The starting design is an antibody Fv that sits against the Yippee domain of the Caenorhabditis elegans protein yippee-like F37A8.5, using CDR-H2, CDR-H3, CDR-L1 and CDR-L3. All structures and outcomes described here are computed predictions, and none has been tested experimentally.

Target sequence: RCYSCIHCRANLAAHAELISKSFQGSQGKAYLFNAVVNVGCGPAEERVLLTGLHAVADIYCEICKTTLGWKYEHAFESSQKYKEGKFIIELAHMVKDN

Starting design: VH: QVELVQSGAEVKKPGESLKISCKGSGYNFTGHSVGWVRQAPGKGLEWMGEIVAGYNFIEYSPSFQGQVTISADKSISTAYLQWSSLKASDTAMYYCAREALFYGGLDYWGQGTLVTVSS VL: DIALTQPASVSGSPGQSITISCTGTSSNIGLWEELSWYQQHPGKAPKLMIYEVSKRPSGVSNRFSGSKSGNTASLTISGLQAEDEADYYCSSFDTDLIADVFGGGTKLTVL

The predicted pose of the binder on its target:
């Protein structure tokens, strides 16, 4: 039904917002979501990812401030623009609620 | 040299329990998901569910939710598929497979475990 | 009971090109880039041939190529060889089921 913050159990994303299970972050496996709730963004910073240069913002739980993953703010390669506005949450930072 | 080695074939009667295993080696077991795929005799492939052992993160196909239990023991790099009460319709080949990262696919497969359930 | 639709069988002669179709919906093939193809010889485990719509794993011949348009994916095998005779399955993530789904499989016969 939803994925929740591992630290405070705040609701982060509905299951229906899951787009892909096949991402990787610095803490390990990560999920890609179309939309999230109770999530704050830091400033956008340019990073060189495996798929090229992106502007990404770190994201955190708005309730307890634990780090969650990142949001794609901008993709410099046109082939990667479909990620813009999407959110990555690492599995290390969330639990699955039923 | 990624390898998934499954437990041996099983012959069971309806109503019996069963737990089959899939041991991964040659890669970071806790960082990948291990999926389970069923293939009934002469039929196609069916995705049953998966586990990411490092986080005990389990997803089930709706068709198999409540029908089986997926688990793992990360200390021995082993995933499990378990029935509490087998049915004749559970007769099938069961594969485990590792999910690749970055837009996926099941890139390495176990050899399969044949489960036969008959009176 | 959501399955991706594939033809039951396809045939071709050595050296020819053949295409196997896989049709789904906007909740799976039309959703995202998570689309793969598997080859299965009799009595063997499936082997990943294509992932991410069109990418080949290391060790897979460039005779195998993948593509999609809308809700339909295609696997094309060029320079058909006898060893290509096998069952082929497409697979995609489905967001309505929150699960991976397979096509029904296509038996390829090489004449």
């Amino acid at each position: 039904r939803c994925y929740s913050c591992i630290h405070c159990r705040a609701n982060l994303a509905a299951h229906a917002e899951l787009i892909s299970k096949s991402f990787q972050g610095s803490q390990g496996k990560a999920y890609l979501f179309n939309a999230v709730v109770n999530v704050g963004c830091g400033p956008a910073e340019e990073r060189v990812l495996l798929t090229g240069l992106h502007a990404v913002a770190d994201i955190y739980c708005e309730i307890c401030k634990t780090t969650l993953g990142w949001k794609y703010e901008h993709a410099f390669e046109s082939s990667q623009k479909y990620k813009e506005g999407k959110f990555i949450i690492e599995l290390a930072h969330m639990v699955k609620d039923n | 040299q990624v390898e998934l080695v499954q437990s041996g074939a099983e012959v069971k009667k309806p109503g019996e329990s069963l737990k089959i295993s899939c041991k991964g080696s040659g890669y970071n077991f806790t960082g990948h998901s291990v999926g389970w795929v069923r293939q009934a005799p002469g039929k196609g492939l069916e995705w049953m569910g998966e586990i990411v052992a490092g986080y005990n993160f389990i997803e089930y196909s709706p068709s198999f939710q409540g029908q089986v239990t997926i688990s793992a023991d990360k200390s021995i790099s082993t995933a499990y598929l378990q029935w509490s009460s087998l049915k004749a319709s559970d007769t099938a080949m069961y594969y485990c497979a590792r999910e690749a990262l970055f837009y996926g696919g099941l890139d390495y497969w176990g050899q399969g475990t044949l489960v036969t359930v008959s009176s | 009971d959501i399955a991706l639709t594939q033809p039951a069988s396809v045939s071709g002669s050595p050296g020819q090109s053949i295409t196997i179709s896989c049709t789904g919906t906007s909740s799976n093939i039309g959703l995202w880039e998570e689309l793969s193809w598997y080859q299965q010889h009799p009595g063997k485990a499936p082997k990943l041939m294509i992932y991410e719509v069109s990418k080949r794993p290391s060790g897979v011949s460039n005779r195998f190529s993948g593509s999609k348009s809308g809700n339909t994916a295609s696997l094309t095998i060029s320079g058909l060889q006898a060893e290509d005779e096998a069952d082929y399955y497409c697979s995609s993530f489905d967001t309505d089921l929150i699960a991976d789904v397979f096509g029904g499989g296509t038996k390829l016969t090489v004449l």

Binder residues carry the prefix H: (heavy chain) or L: (light chain), and target residues carry none. Numbering runs sequentially along each chain and follows no antibody scheme. CDR-H2 covers a largely hydrophobic patch around Tyr31 and Leu91 and forms salt bridges with Lys21 and Lys96. CDR-H3 rests on Gln24 and Leu50, while the light chain lies along the stretch from His15 to Ser22 and against Tyr82. Each mutant carries one change and is compared with the template, the best design up to that point.

The first mutant has glutamine in place of H:Phe102, a CDR-H3 residue that leans on Gln24 and Leu50. Predicted affinity is maintained, and the template stays as it is. The glutamine touches both residues and makes a backbone-to-backbone hydrogen bond with Ser22, so an aromatic ring seems dispensable here.

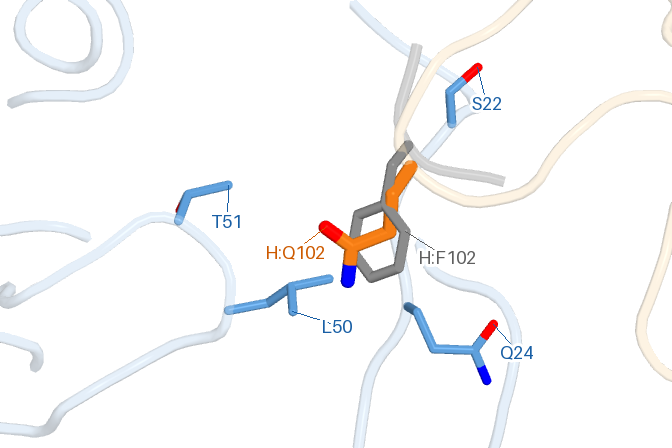
Glutamine (orange) in place of H:Phe102 (gray), with target residues Ser22, Gln24, Leu50 and Thr51 in blue. The close-ups each come from a single predicted structure, whose polar contacts are dashed; the discussion ignores those that don't recur across predictions.

Tyrosine in place of H:Glu50 alters the CDR-H2 residue that forms the salt bridge with Lys21. This variant is modelled as a compromised binder and is set aside. The tyrosine lies against Lys21 and Lys29 and hydrogen bonds to Tyr31, but it carries no charge, and H:Phe57 loses touch with Met94 and Val95. The new contacts probably cannot repay the lost charge pair and disturbed packing.

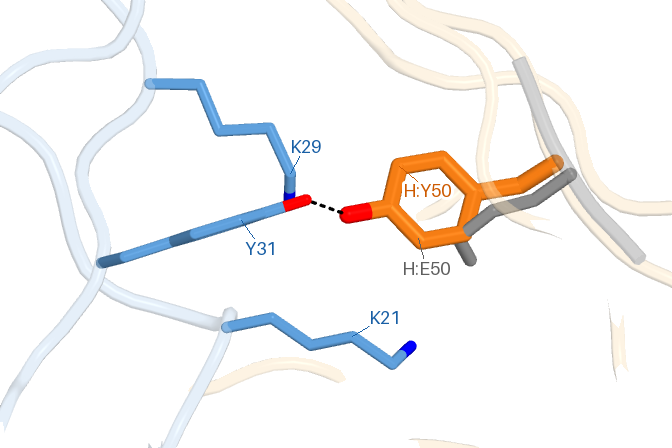
Tyrosine in place of H:Glu50, with target Lys21, Lys29 and Tyr31.

Leucine in place of H:Tyr103 changes a CDR-H3 residue with no persistent target contact. Binding is expected to be neither stronger nor weaker, so the tyrosine remains. The leucine meets Phe23 and its backbone hydrogen bonds to that of Ser22, while H:Phe57 loses contact with Lys96. These shifts may offset one another.

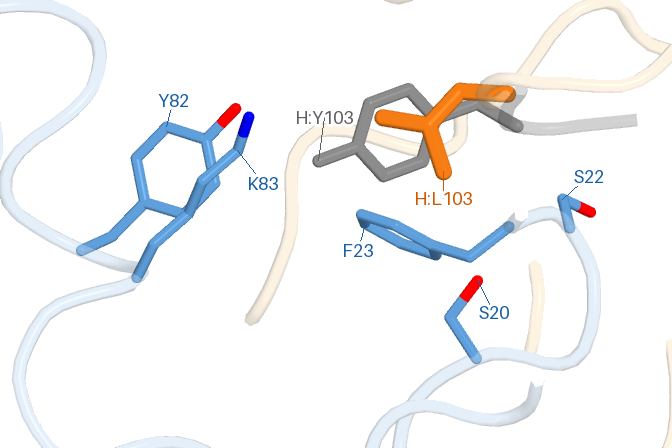
Leucine in place of H:Tyr103, with target residues including Ser22, Phe23 and Tyr82.

In CDR-H2, methionine takes the place of H:Tyr55, which covers Leu91 and Ala92 and hydrogen bonds to the Gln27 backbone. The mutant is predicted to bind the target no differently and is not kept. Methionine preserves the nonpolar contacts without the hydrogen bond. Packing may therefore be the main job of this position, although new hydrogen bonds from H:Ser33 and L:Thr95 could be compensating.

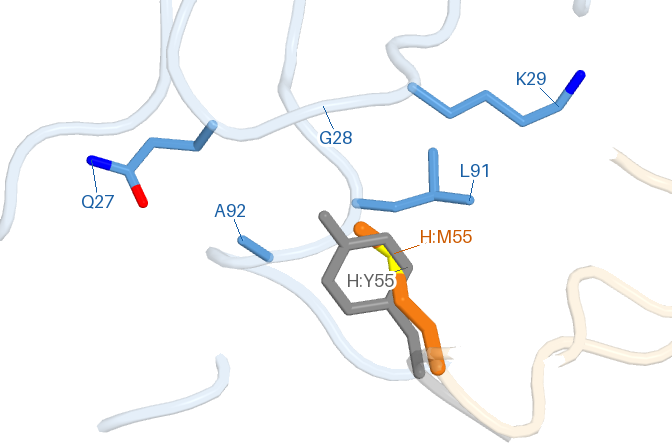
Methionine in place of H:Tyr55, with target residues including Gln27, Leu91 and Ala92.

The binder is next given tryptophan in place of H:Glu59, a CDR-H2 residue that hydrogen bonds to Tyr3 and forms the salt bridge with Lys96. No net effect on binding is computed, and the glutamate stays. The indole spreads across Tyr3, Leu18, Lys21, Tyr31 and Lys96 and hydrogen bonds to Tyr31. Broader packing appears to stand in for the charge pair without surpassing it.

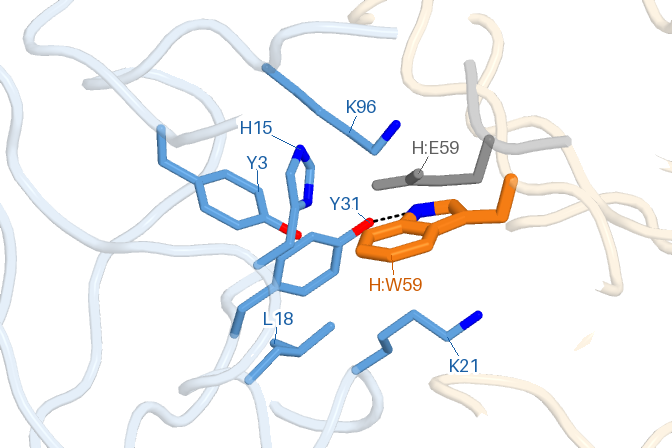
Tryptophan in place of H:Glu59, with target residues including Tyr3, Tyr31 and Lys96.

Lysine in place of H:Gly31 adds a side chain in CDR-H1, where the glycine only grazes Lys29. The complex is predicted to hold less tightly than that of the template, and the change is dropped. The lysine merely brushes Ser26 and Gln27, while H:Val52 parts from Lys29 and H:Ile58 loses its backbone hydrogen bond to Lys96. Positive charge near Lys29 may be unwelcome, or the loop may need the flexibility of glycine.

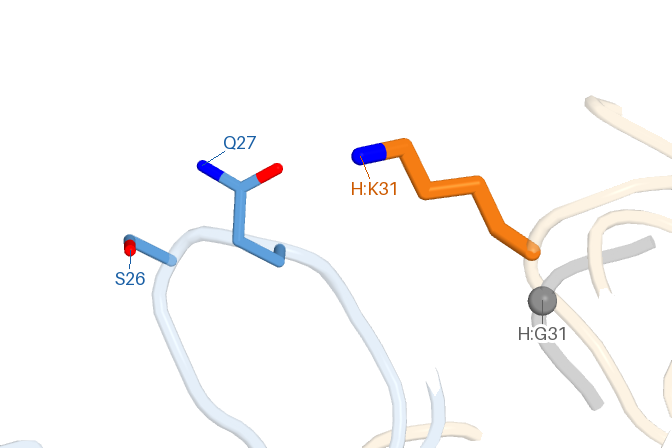
Lysine in place of H:Gly31, with target Ser26 and Gln27.

Tyrosine in place of H:Gly104 adds a side chain in CDR-H3, at a position in marginal contact with Ser22. Predicted affinity increases, and this mutant becomes the template. The tyrosine also scarcely reaches Ser22, and some contacts elsewhere disappear, including a salt bridge between H:Glu99 and Lys29. The contacts do not explain the gain.

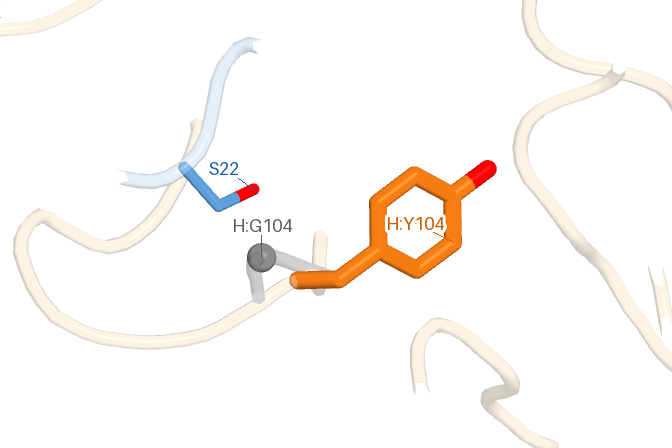
Tyrosine in place of H:Gly104, with target Ser22.

Tyrosine in place of H:Val52 enlarges a CDR-H2 residue that sits against Lys29 and Leu91. In the predictions this variant is probably a compromised binder, and it is not adopted. The ring additionally reaches Tyr31, but H:Phe57 loses that contact and H:Tyr55 loses its hydrogen bond to Gln27, gaining one to the Lys29 backbone. The extra bulk may displace its neighbors.

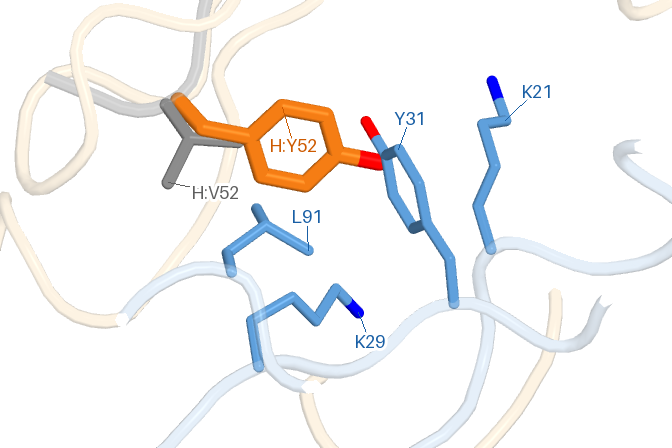
Tyrosine in place of H:Val52, with target Lys21, Lys29, Tyr31 and Leu91.

Valine in place of L:Ile98 shortens a CDR-L3 side chain that touches His15, Ala16 and Leu18 in the current template. The expected effect is stronger binding, and the change is carried forward alongside H:Tyr104. Valine keeps His15 and Leu18 and gives up Ala16. No contact is added, so the reason is uncertain, but the smaller group may fit more easily against this helical part of the target.

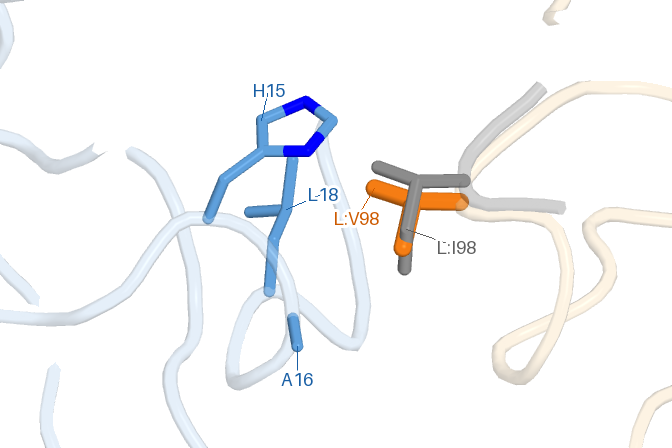
Valine in place of L:Ile98, with target His15, Ala16 and Leu18.

Tyrosine in place of H:Val52 is tried again on the template carrying L:Val98, where H:Val52 still meets Lys29 and Leu91. The change is predicted to make the Fv bind the target worse, and valine is retained. Once more the tyrosine takes over Tyr31 from H:Phe57, and H:Tyr55 now loses Ala92 as well as its bond to Gln27. The recurrence supports crowding within CDR-H2 as the cause.

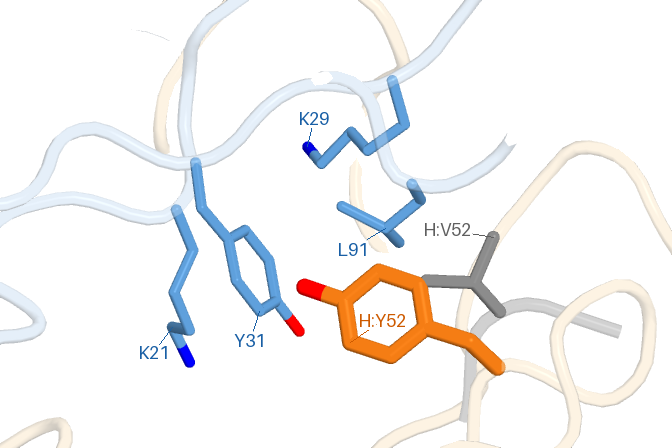
Tyrosine in place of H:Val52, shown with Lys21, Lys29, Tyr31 and Leu91 of the target.

In CDR-L1, the binder receives asparagine in place of L:Trp32, which lies against Ile19 and Tyr82. What follows is a predicted enhancement of binding, and the change joins the template. Asparagine keeps only the Tyr82 contact. A small polar residue may suit this spot better than a bulky indole, though the contacts alone do not show why.

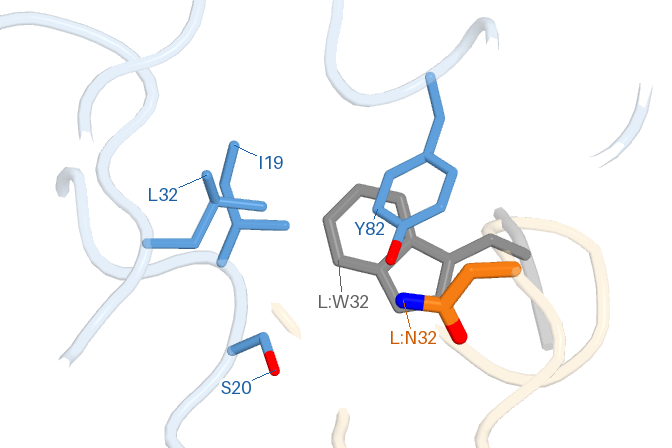
Asparagine in place of L:Trp32, with target Ile19, Ser20, Leu32 and Tyr82.

Asparagine in place of L:Val98 revisits the CDR-L3 position facing His15 and Leu18. The modelled complex holds far less tightly than that of the template, so valine stays. Asparagine still touches Leu18 and hydrogen bonds to the His15 backbone, but H:Glu59 loses its own hydrogen bond to His15 and its packing against Lys96, and H:Leu101 leaves Gln24. A likely reason is that an amide is costly to bury where a compact nonpolar group fits.

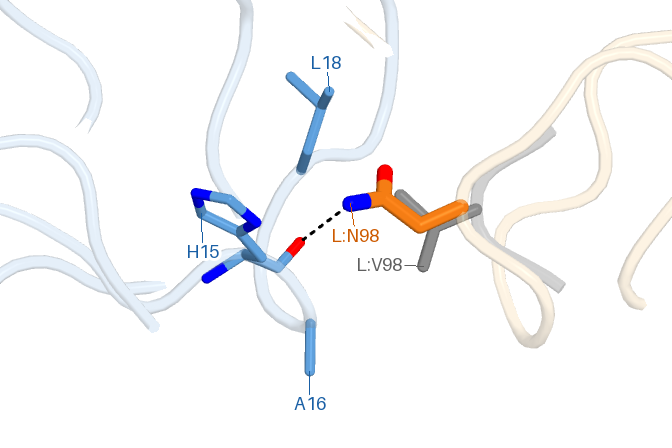
Asparagine in place of L:Val98, with target His15, Ala16 and Leu18.

Threonine in place of H:Tyr104 revisits the CDR-H3 position that only skims Ser22. Predicted affinity decreases, and the template keeps tyrosine. Threonine gains a hydrogen bond to Ser22, while packing is lost between L:Asn32 and Tyr82 and between H:Glu59 and Lys96. Since tyrosine outranks both glycine and threonine with so little target contact, it may act by supporting the shape of the binder's own loops.

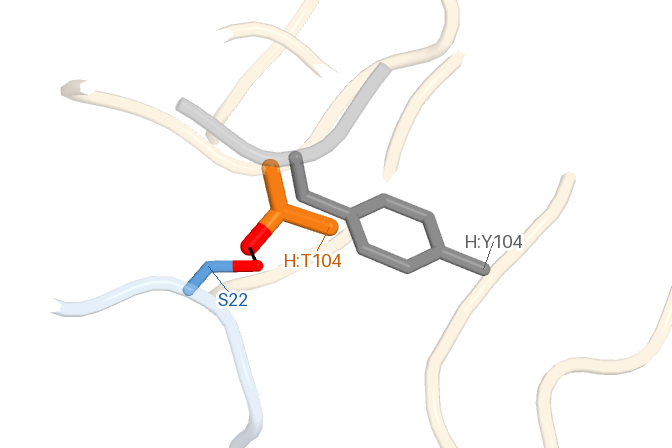
Threonine in place of H:Tyr104, with target Ser22.

Glutamine in place of H:Phe57 changes the CDR-H2 residue that contacts Tyr3, Tyr31, Leu91, Met94, Val95 and Lys96. The variant is predicted to be a severely compromised binder and is set aside. Glutamine reaches only Tyr31, Leu91 and Lys96, and nearby H:Val52, H:Tyr55 and H:Glu59 also lose contacts. The phenyl ring probably anchors the loop on this hydrophobic surface, formed mostly by strands, in a way that a flexible polar side chain cannot.

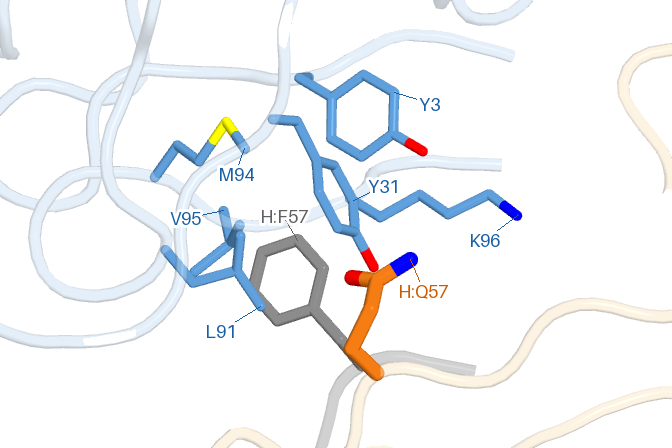
Glutamine in place of H:Phe57, with target Tyr3, Tyr31, Leu91, Met94, Val95 and Lys96.

The highest-ranked design of the series has tyrosine in place of H:Gly104, valine in place of L:Ile98 and asparagine in place of L:Trp32. It is predicted to bind far better than the starting design, and its interface is modelled with confidence.

Final design: VH: QVELVQSGAEVKKPGESLKISCKGSGYNFTGHSVGWVRQAPGKGLEWMGEIVAGYNFIEYSPSFQGQVTISADKSISTAYLQWSSLKASDTAMYYCAREALFYYGLDYWGQGTLVTVSS VL: DIALTQPASVSGSPGQSITISCTGTSSNIGLNEELSWYQQHPGKAPKLMIYEVSKRPSGVSNRFSGSKSGNTASLTISGLQAEDEADYYCSSFDTDLVADVFGGGTKLTVL

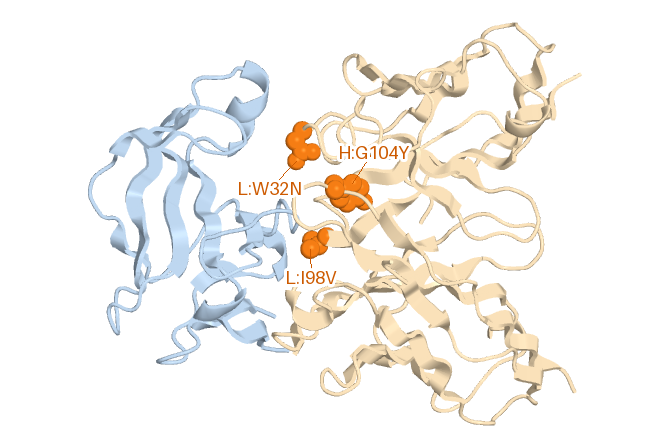
The final complex, with the target in pale blue, the binder in pale orange and the side chains that differ from the start as orange spheres.

Against this target, the predictions favor an interface carried by CDR-H2: a hydrophobic ring at H:57 on the patch around Tyr31 and Leu91, an acidic residue at H:50 paired with Lys21, and a small nonpolar residue at H:52. They also favor compact, hydrophobic valine at L:98 against His15 and Leu18, asparagine over tryptophan at L:32 beside Tyr82, and tyrosine at H:104. Positions H:55, H:59, H:102 and H:103 each tolerate the one alternative tried, without gain. The changes to avoid are polar amides at H:57 or L:98, a neutral aromatic at H:50, bulk at H:52, lysine at H:31 and small residues at H:104. An added contact or hydrogen bond does not by itself improve predicted binding, particularly when neighboring residues lose theirs.